Client: My target is a single-stranded DNA-binding protein from Nocardiaceae. The site is mostly a surface of strands, with their adjoining loops.

The target sequence is: MYEAQCAVVGTVITNPVKRSTPTGDEVLSFRMASNARRQDRNTGEWTDGGTLYLTVTCWRRLVRGVGASLMKGDPIIAYGQLRTNEYTNRDGVERSDLEMRASAVGPDLARCNVAIHRTRTVAPEVPADEALTDDDRGAAEPPEDEPDHDRIGDDVREAVPA

My starting design, an 81-residue minibinder, is: SYDDDDDLDFSEMSEEQFLAWLDFLVDFVDEFERQNPDDDEDIAEFTYSFARTFGDMFGMSDEEFEEFMEEYEEARRERRS

Folding the sequences together gives this model.
């Protein structure tokens, strides 16, 4: 099967929502917009080249990074499988929407700057019912980051280039 | 790929699983609406696009998906009343 793999550069236009599915998988989804600009060859002026709207869905390990890092208004690059979804809404109007199954999402650093908080890959842990047989006092899990964005929310938004 | 690891099929879904997925979808869209209260058009388009992802994952026919969406709409109305 041939699938469209692409990168879409744009802006988050809805606040991301995160939930666990009934099977325990994490899923996060949001909408984004990508605005095309065209330069008129005769005048040199830039005009609106159209707007691409899509629903971006993130699964599993991508959920934590996106959920902790991005909100409505943020400039991003989303990469993944792109599909069209066709449906008829409740008013009887035919609609077509783009959906991406993201494999990567990140900030568009041409439009912002960020502080990177690396996530650790933790060695497989002994199940809790066996915790007392191995003394692991020297290995500490990193503290969970506070969701109030002490670096990302304040600095990144104000650093967008003019 | 999303479909490489999932062999879930709508015909194999129990009533309990079906209701769990309905409840999940209602809860997800309610939160989306709560976080995006001024975006009524985005809510509708999001809902159908997001729900269709699960319909495709479960191998629903178009008719089965339409029935699923009718059940979703009814469940959402009951939860919001």
């Amino acid at each position: 099967m041939y699938e469209a793999q692409c990168a879409v550069v744009g802006t988050v236009i809805t606040n991301p929502v995160k939930r666990s599915t009934p099977t325990g998988d994490e899923v996060l989804s949001f909408r984004m917009a990508s605005n095309a600009r065209r330069q008129d060859r005769n005048t040199g002026e830039w005009t609106d080249g159209g707007t691409l709207y899509l629903t971006v869905t993130c699964w599993r390990r991508l959920v934590r990074g996106v959920g902790a890092s991005l909100m409505k208004g943020d400039p991003i690059i989303a990469y993944g499988q792109l599909r069209t979804n066709e449906y008829t809404n409740r008013d009887g109007v035919e609609r077509s929407d783009l959906e991406m199954r993201a494999s990567a999402v990140g900030p568009d650093l041409a439009r912002c700057n960020v502080a990177i908080h690396r996530t650790r890959t933790v060695a497989p842990e002994v199940p809790a019912d066996e915790a007392l047989t191995d003394d692991d006092r020297g290995a500490a899990e990193p503290p969970e980051d506070e969701p109030d964005h002490d670096r990302i929310g304040d600095d990144v938004r104000e650093a967008v280039p003019a | 790929s999303y479909d490489d690891d999932d062999d879930l099929d709508f015909s194999e879904m129990s009533e309990e699983q079906f209701l769990a997925w309905l409840d999940f979808l209602v809860d997800f869209v309610d939160e989306f609406e709560r976080q995006n209260p001024d975006d009524d058009e985005d809510i509708a388009e999001f809902t159908y696009s997001f729900a269709r992802t699960f319909g495709d994952m479960f191998g629903m026919s178009d008719e089965e998906f339409e029935e699923f969406m009718e059940e979703y709409e009814e469940a959402r109305r009951e939860r919001r009343s």

How does it sit there?

Consultant: Its first helix lies along target Val17 to Pro22, and its second crosses the strands bearing target Arg31, Thr55 and Asp97. All structures and outcomes here are computed, with each substitution's effect inferred from a predicted interface rather than measured. Each variant is built on the best design so far and compared with it.

Client: What is the predicted effect of changing binder asparagine 36 to valine?

Consultant: Negative. Asn36, in the loop after the first helix, rests against target Thr14 and hydrogen-bonds to the backbone of target Asn15. Valine cannot make that bond and only grazes Thr14, which probably explains the loss despite a few new contacts elsewhere.

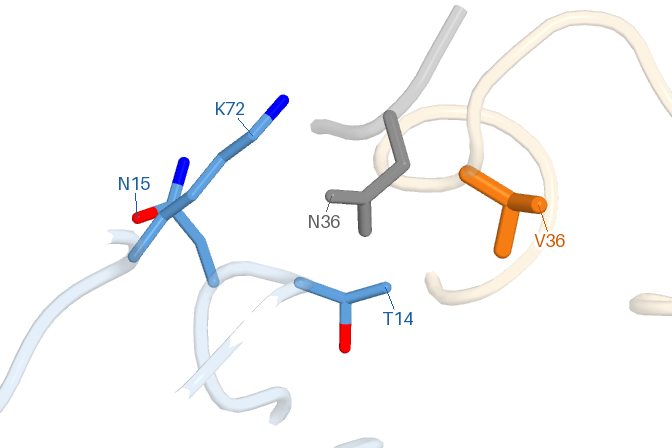
Asparagine 36 to valine near target Thr14, Asn15 and Lys72, with the old side chain gray, the new one orange and target residues blue. Dashes in these pictures mark polar contacts in a single prediction; some don't hold up in repeat predictions, and the text doesn't count them.

Client: Does tyrosine 2 to phenylalanine increase predicted binding, decrease it or leave it unchanged?

Consultant: It leaves it about unchanged. Tyr2, in the binder's N-terminal loop, has no stable partner. Phenylalanine reaches target Trp59 and Arg60, but those contacts seem to add little.

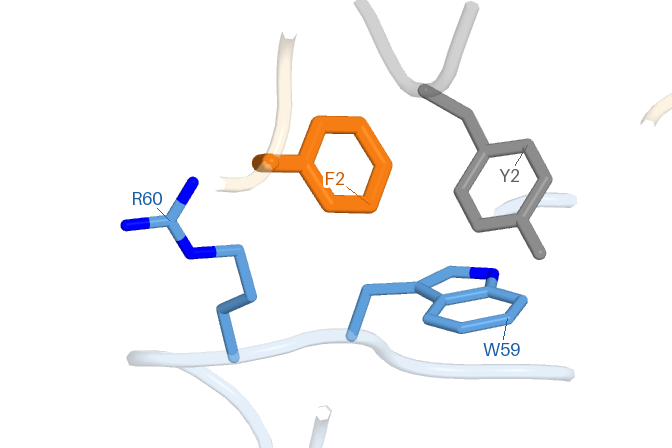
Tyrosine 2 to phenylalanine beside target Trp59 and Arg60, with the old binder overlaid on the new pose.

Client: What should I expect from aspartate 27 to tyrosine together with phenylalanine 50 to leucine?

Consultant: Expect diminished binding. On the first helix, Asp27's salt bridge to target Arg19 gives way to simple packing, and binder Glu31 loses its bridge to that arginine too. On the second, Phe50 lies against target Val27 and Ser29, whereas the smaller leucine makes no lasting contact. Either substitution could be responsible.

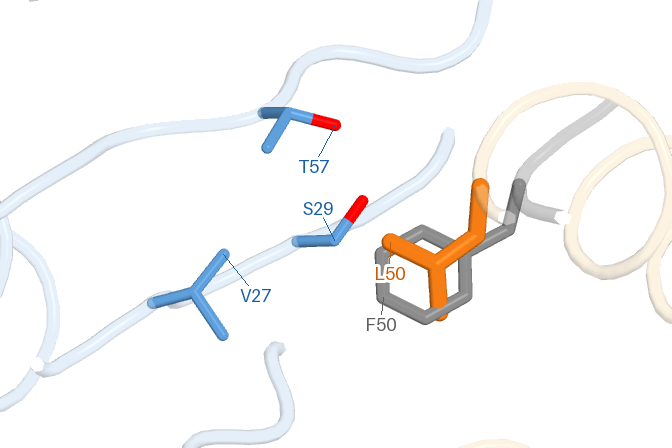
Phenylalanine 50 to leucine, with target Val27, Ser29 and Thr57.

Client: Does the glutamine 35 to leucine variant lose affinity?

Consultant: Yes, the predicted loss is large. Gln35, at the end of the first helix, sits against target Asn15 and makes a backbone hydrogen bond with it. With leucine, the binder has no reliably predicted placement. A polar side chain may be needed at this edge, though the new contacts cannot be read.

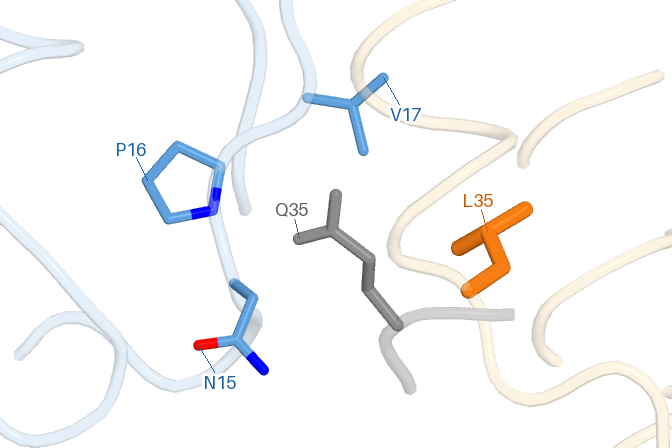
Glutamine 35 to leucine overlaid on the earlier design's pose, near target Asn15, Pro16 and Val17.

Client: What is the effect of phenylalanine 54 to glycine?

Consultant: Strongly negative, in the prediction. Phe54, on the second helix, presses its ring against target Trp59. Glycine has no side chain to do so and also tends to destabilize helices, so both packing and fold may suffer.

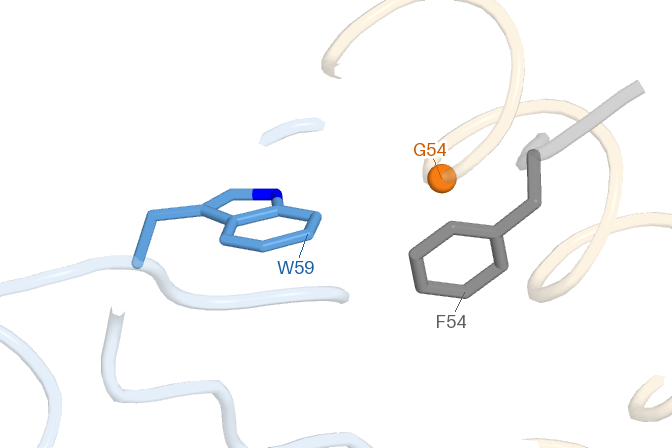
Phenylalanine 54 to glycine, opposite target Trp59.

Client: How would you classify serine 49 to threonine?

Consultant: Predicted binding is essentially unchanged. Ser49, on the second helix, hydrogen-bonds to target Asp97. Threonine keeps the hydroxyl and the bond, which likely explains the tolerance. Its added contact with target Thr55 and Glu99 brings no clear benefit.

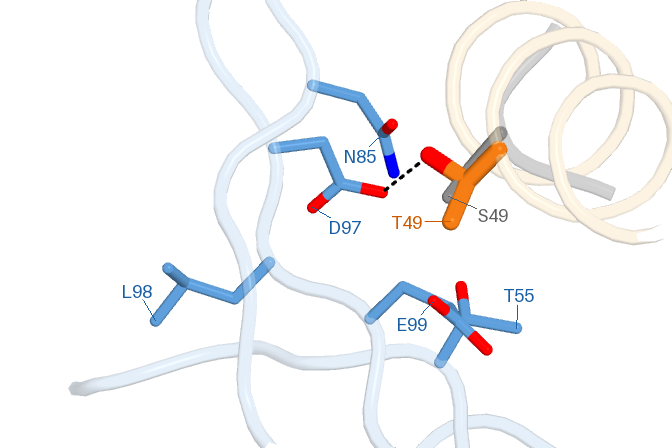
Serine 49 to threonine among target Thr55, Asn85, Asp97, Leu98 and Glu99.

Client: Briefly, what is expected of glutamate 31 to glutamine with phenylalanine 32 to valine?

Consultant: They are expected to weaken binding. Both sit on the first helix. Glutamine still lies against target Val17 and Arg19, but offers Arg19 a neutral hydrogen bond in place of a salt bridge. Valine keeps Phe32's contact with target Val17 but no longer reaches target Thr14. The lost charge and the lost bulk cannot be separated here.

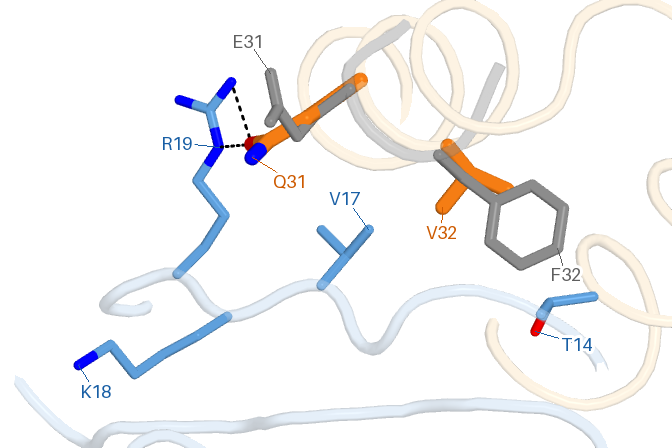
Glutamate 31 to glutamine and phenylalanine 32 to valine, with target Thr14, Val17, Lys18 and Arg19.

Client: Is affinity lost with aspartate 6 to phenylalanine plus aspartate 42 to glutamate?

Consultant: No, it gains predicted affinity and becomes the best design so far, so both substitutions carry forward. Asp6, in the N-terminal loop, has no regular partner, while phenylalanine settles against target Asp25 and Trp59. Asp42, on the second helix, only brushes the target; glutamate, one carbon longer, forms a salt bridge with target Arg31. Binder Glu45 gives up its own bridge to Arg31, and binder Glu41 gains one to target Arg95. Neither substitution can take the credit alone.

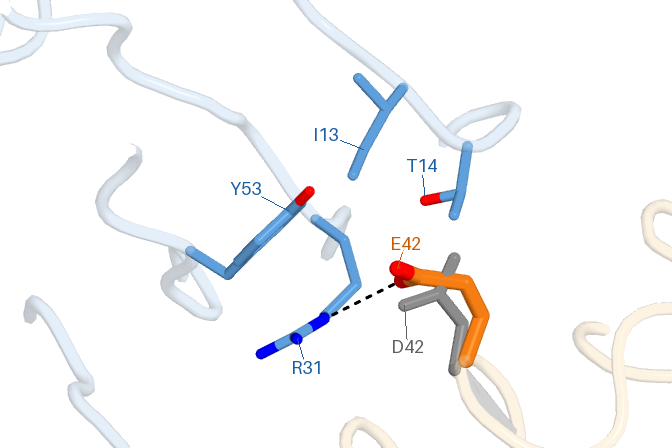
Aspartate 42 to glutamate, with target Ile13, Thr14, Arg31 and Tyr53.

Client: On that background, what is the effect of tyrosine 2 to phenylalanine?

Consultant: Neutral, as predicted here. The ring goes from having no settled contact to touching target Trp59 and Arg101. Its second partner differs from before, which suggests a mobile terminus that anchors little.

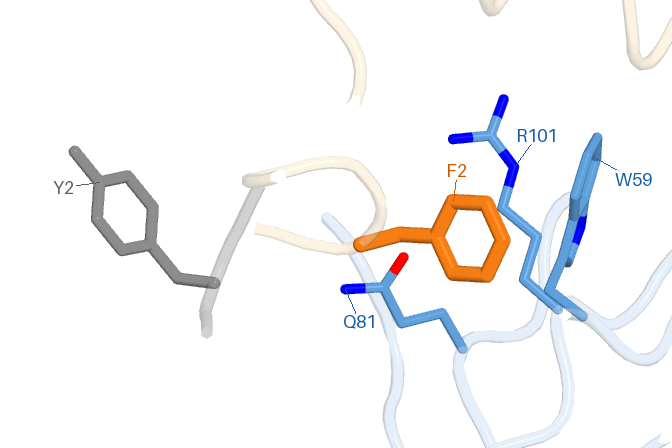
Tyrosine 2 to phenylalanine near target Trp59, Gln81 and Arg101, with the old binder overlaid on the new pose.

Client: Is binding increased, decreased or unchanged by aspartate 27 to glutamate with phenylalanine 50 to leucine?

Consultant: Decreased, by prediction. Glutamate keeps the charge, yet only leans on target Arg19 without the salt bridge. Leucine loses Phe50's contact with target Ser29, and binder Phe28 sheds several contacts. Leu50 is common to both paired variants, but so is the missing bridge at 27, so the cause stays open.

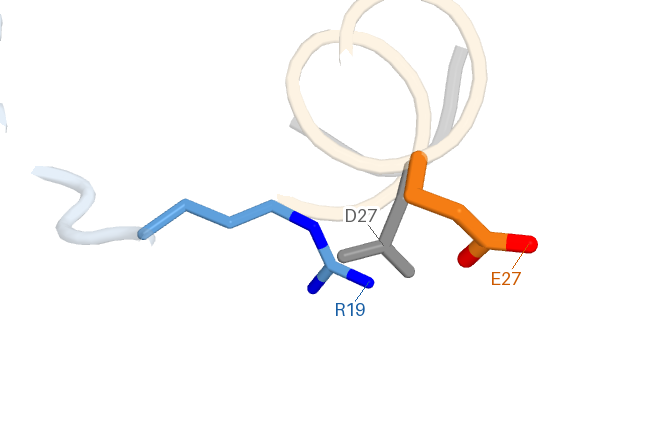
Aspartate 27 to glutamate beside target Arg19.

Client: What do you expect from glutamine 35 to leucine on this background?

Consultant: Greatly diminished binding is expected. Gln35 makes the same contact and backbone hydrogen bond with target Asn15, and leucine again leaves the binder's placement uncertain. The repeat supports the inference that glutamine helps position the first helix.

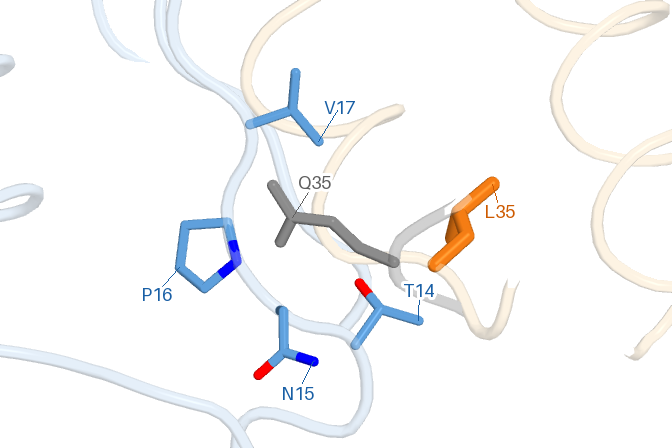
Glutamine 35 to leucine overlaid on the earlier design's pose, near target Thr14, Asn15, Pro16 and Val17.

Client: Does aspartate 4 to tryptophan cost affinity?

Consultant: No, predicted affinity is preserved. Asp4, in the N-terminal loop, holds no stable contact, while tryptophan lies against target Thr57, Trp59 and Arg101. As at position 2, the new contacts bring no gain, perhaps because pinning down a flexible tail has its own cost.

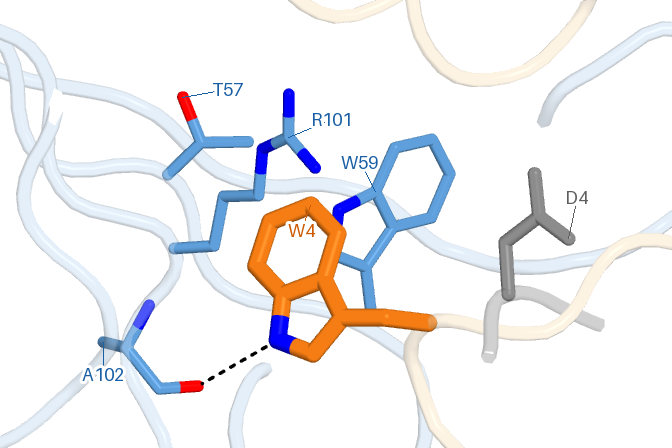
Aspartate 4 to tryptophan, with target Thr57, Trp59, Arg101 and Ala102.

Client: What does glutamate 31 to proline do to predicted binding?

Consultant: It harms it. Proline keeps the contact with target Val17 but loses both packing and salt bridge with target Arg19. Binder Asp27's bridge to Arg19 goes too, as does binder Phe32's contact with Val17. Proline lacks the backbone hydrogen a helix needs, so distortion may compound the lost charge.

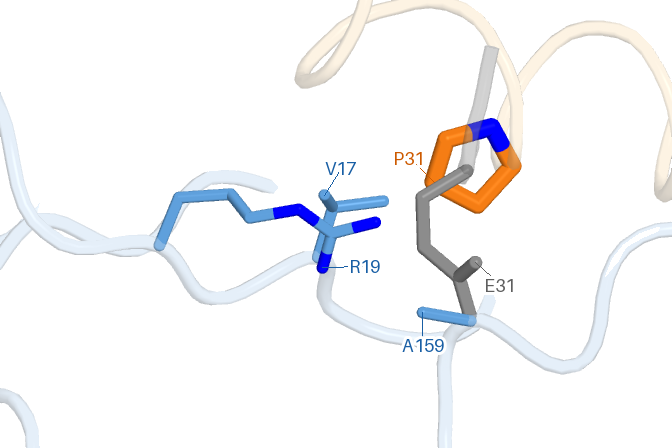
Glutamate 31 to proline, with target Val17, Arg19 and Ala159.

Client: How do you classify glutamate 45 to histidine?

Consultant: About unchanged in predicted binding. Glu45, on the second helix, rests on target Arg31, hydrogen-bonds to target Tyr87 and forms a salt bridge with target Arg95, but sits near the like charge of target Asp97. Histidine lies against Arg31, Arg95 and Asp97 and hydrogen-bonds to the last. Relief from repulsion may offset the lost bridge.

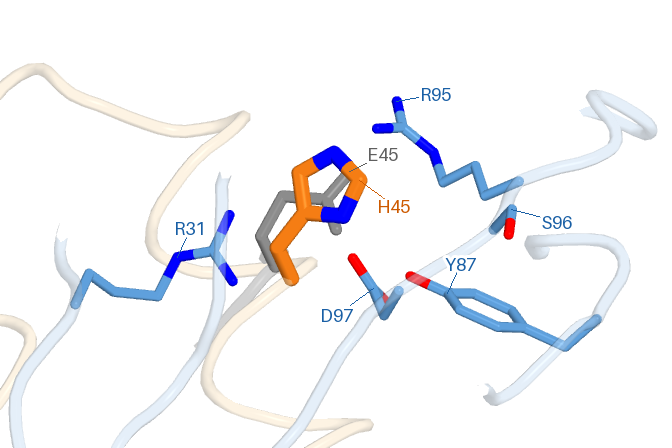
Glutamate 45 to histidine among target Arg31, Tyr87, Arg95, Ser96 and Asp97.

Client: What is the expected effect of aspartate 39 to glutamine?

Consultant: It is expected to enhance binding, and this variant becomes the best design so far. Asp39, in the loop between the first two helices, pairs with target Lys72 in the starting design but has no consistent partner on the present background. Glutamine hydrogen-bonds to both Lys72 and the backbone of target Ile13, and binder Glu42 now touches Ile13 too. A longer side chain that can both donate and accept hydrogen bonds seems to suit this spot.

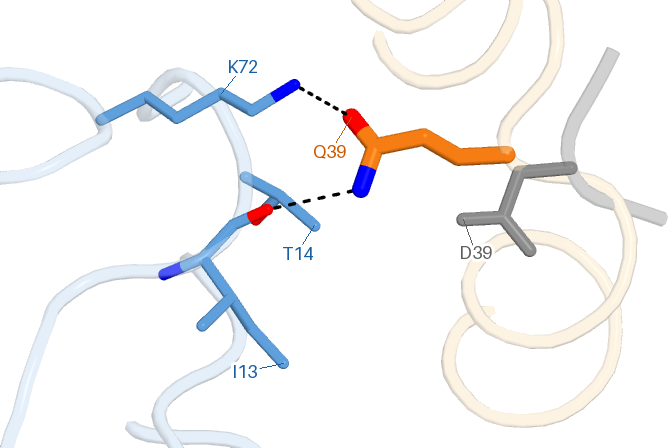
Aspartate 39 to glutamine, with target Ile13, Thr14 and Lys72.

Client: Does the glutamate 45 to glycine variant lose affinity?

Consultant: Yes, predicted affinity falls. Glu45's packing on target Arg31 and salt bridge with target Arg95 shrink to glancing contacts. Since histidine is tolerated, the likely need is a side chain that fills this space and supports the helix, more than a negative charge.

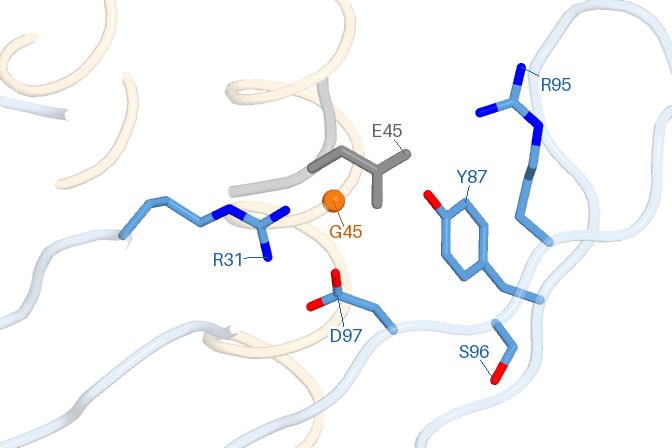
Glutamate 45 to glycine among target Arg31, Tyr87, Arg95, Ser96 and Asp97.

Client: What is the effect of tyrosine 2 to phenylalanine together with phenylalanine 28 to threonine?

Consultant: Neutral in the prediction. Phe2 touches target Trp59, where tyrosine has no firm contact. Phe28, on the first helix, spans target Val17, Lys18, Arg19 and Ser29; threonine keeps only Val17 and Arg19. Binder Glu31 also loses its bridge to Arg19, while binder Asp5 gains one to target Arg60. Gains may balance losses, or the ring at 28 may matter less than its contacts suggest.

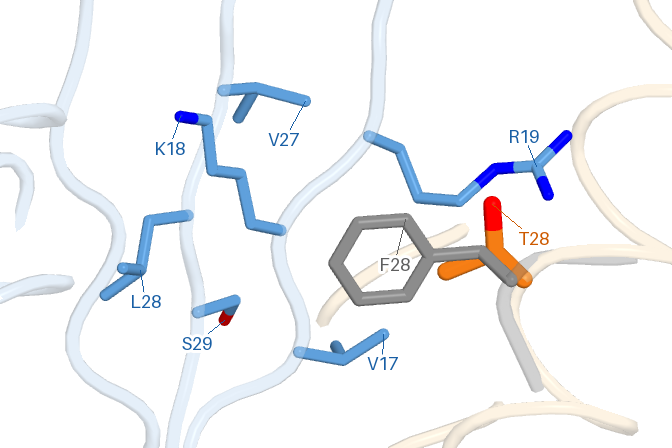
Phenylalanine 28 to threonine, with target Val17, Lys18, Arg19, Val27, Leu28 and Ser29.

Client: How would you classify phenylalanine 28 to threonine with serine 49 to glycine?

Consultant: Predicted binding is decreased. Of Phe28's partners, Thr28 keeps only target Arg19, now with a hydrogen bond. Glycine gives up Ser49's hydrogen bonds to target Thr55 and Asp97 and scarcely meets the surface. Because Thr28 is tolerated in the previous variant, glycine is the likelier cause, though neither substitution appears alone.

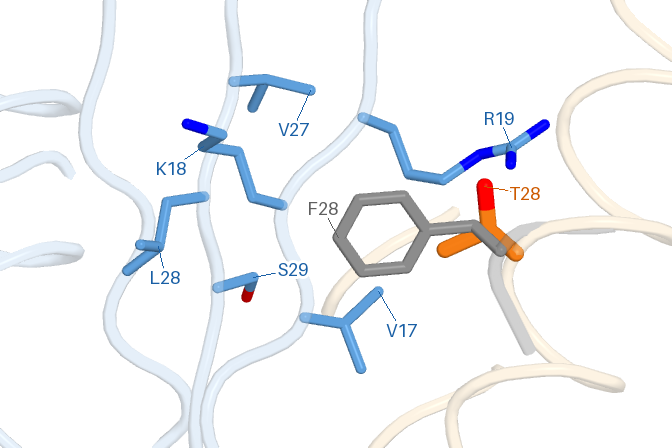
Phenylalanine 28 to threonine in this pairing, with target Val17, Lys18, Arg19, Val27, Leu28 and Ser29.

Client: Which design is best overall?

Consultant: The one combining aspartate 6 to phenylalanine, aspartate 42 to glutamate and aspartate 39 to glutamine. Its predicted binding is far better than the starting design's, and its interface is modelled with confidence.

Its sequence is: SYDDDFDLDFSEMSEEQFLAWLDFLVDFVDEFERQNPDQDEEIAEFTYSFARTFGDMFGMSDEEFEEFMEEYEEARRERRS

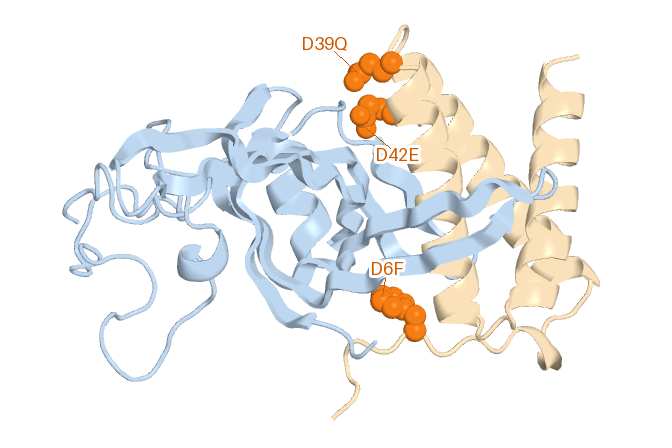
The whole final complex, with the target pale blue, the binder pale orange and side chains that differ from the start as orange spheres.

Client: So what does this target want from a binder?

Consultant: The predictions favor polar side chains along the target's Ile13 to Asn15 edge: binder Gln35, Asn36 and Gln39, all making hydrogen bonds that involve backbone. They also favor an aromatic ring at binder position 54 against target Trp59, and Phe6 nearby with Glu42 reaching target Arg31, though these last two are supported only as a pair.

With less certainty, they favor keeping binder Asp27 and Glu31 around target Arg19, Phe32 and Phe50 against the strands, and a small hydroxyl side chain at 49 facing target Asp97. Binder position 45 accepts glutamate or histidine, and 28 can accept threonine in some company.

The predictions argue against aliphatic replacements at 35 and 36, and against glycine or proline at the helix contact positions tried. Rings swapped in at 2 or 4 add contacts without improving predicted binding.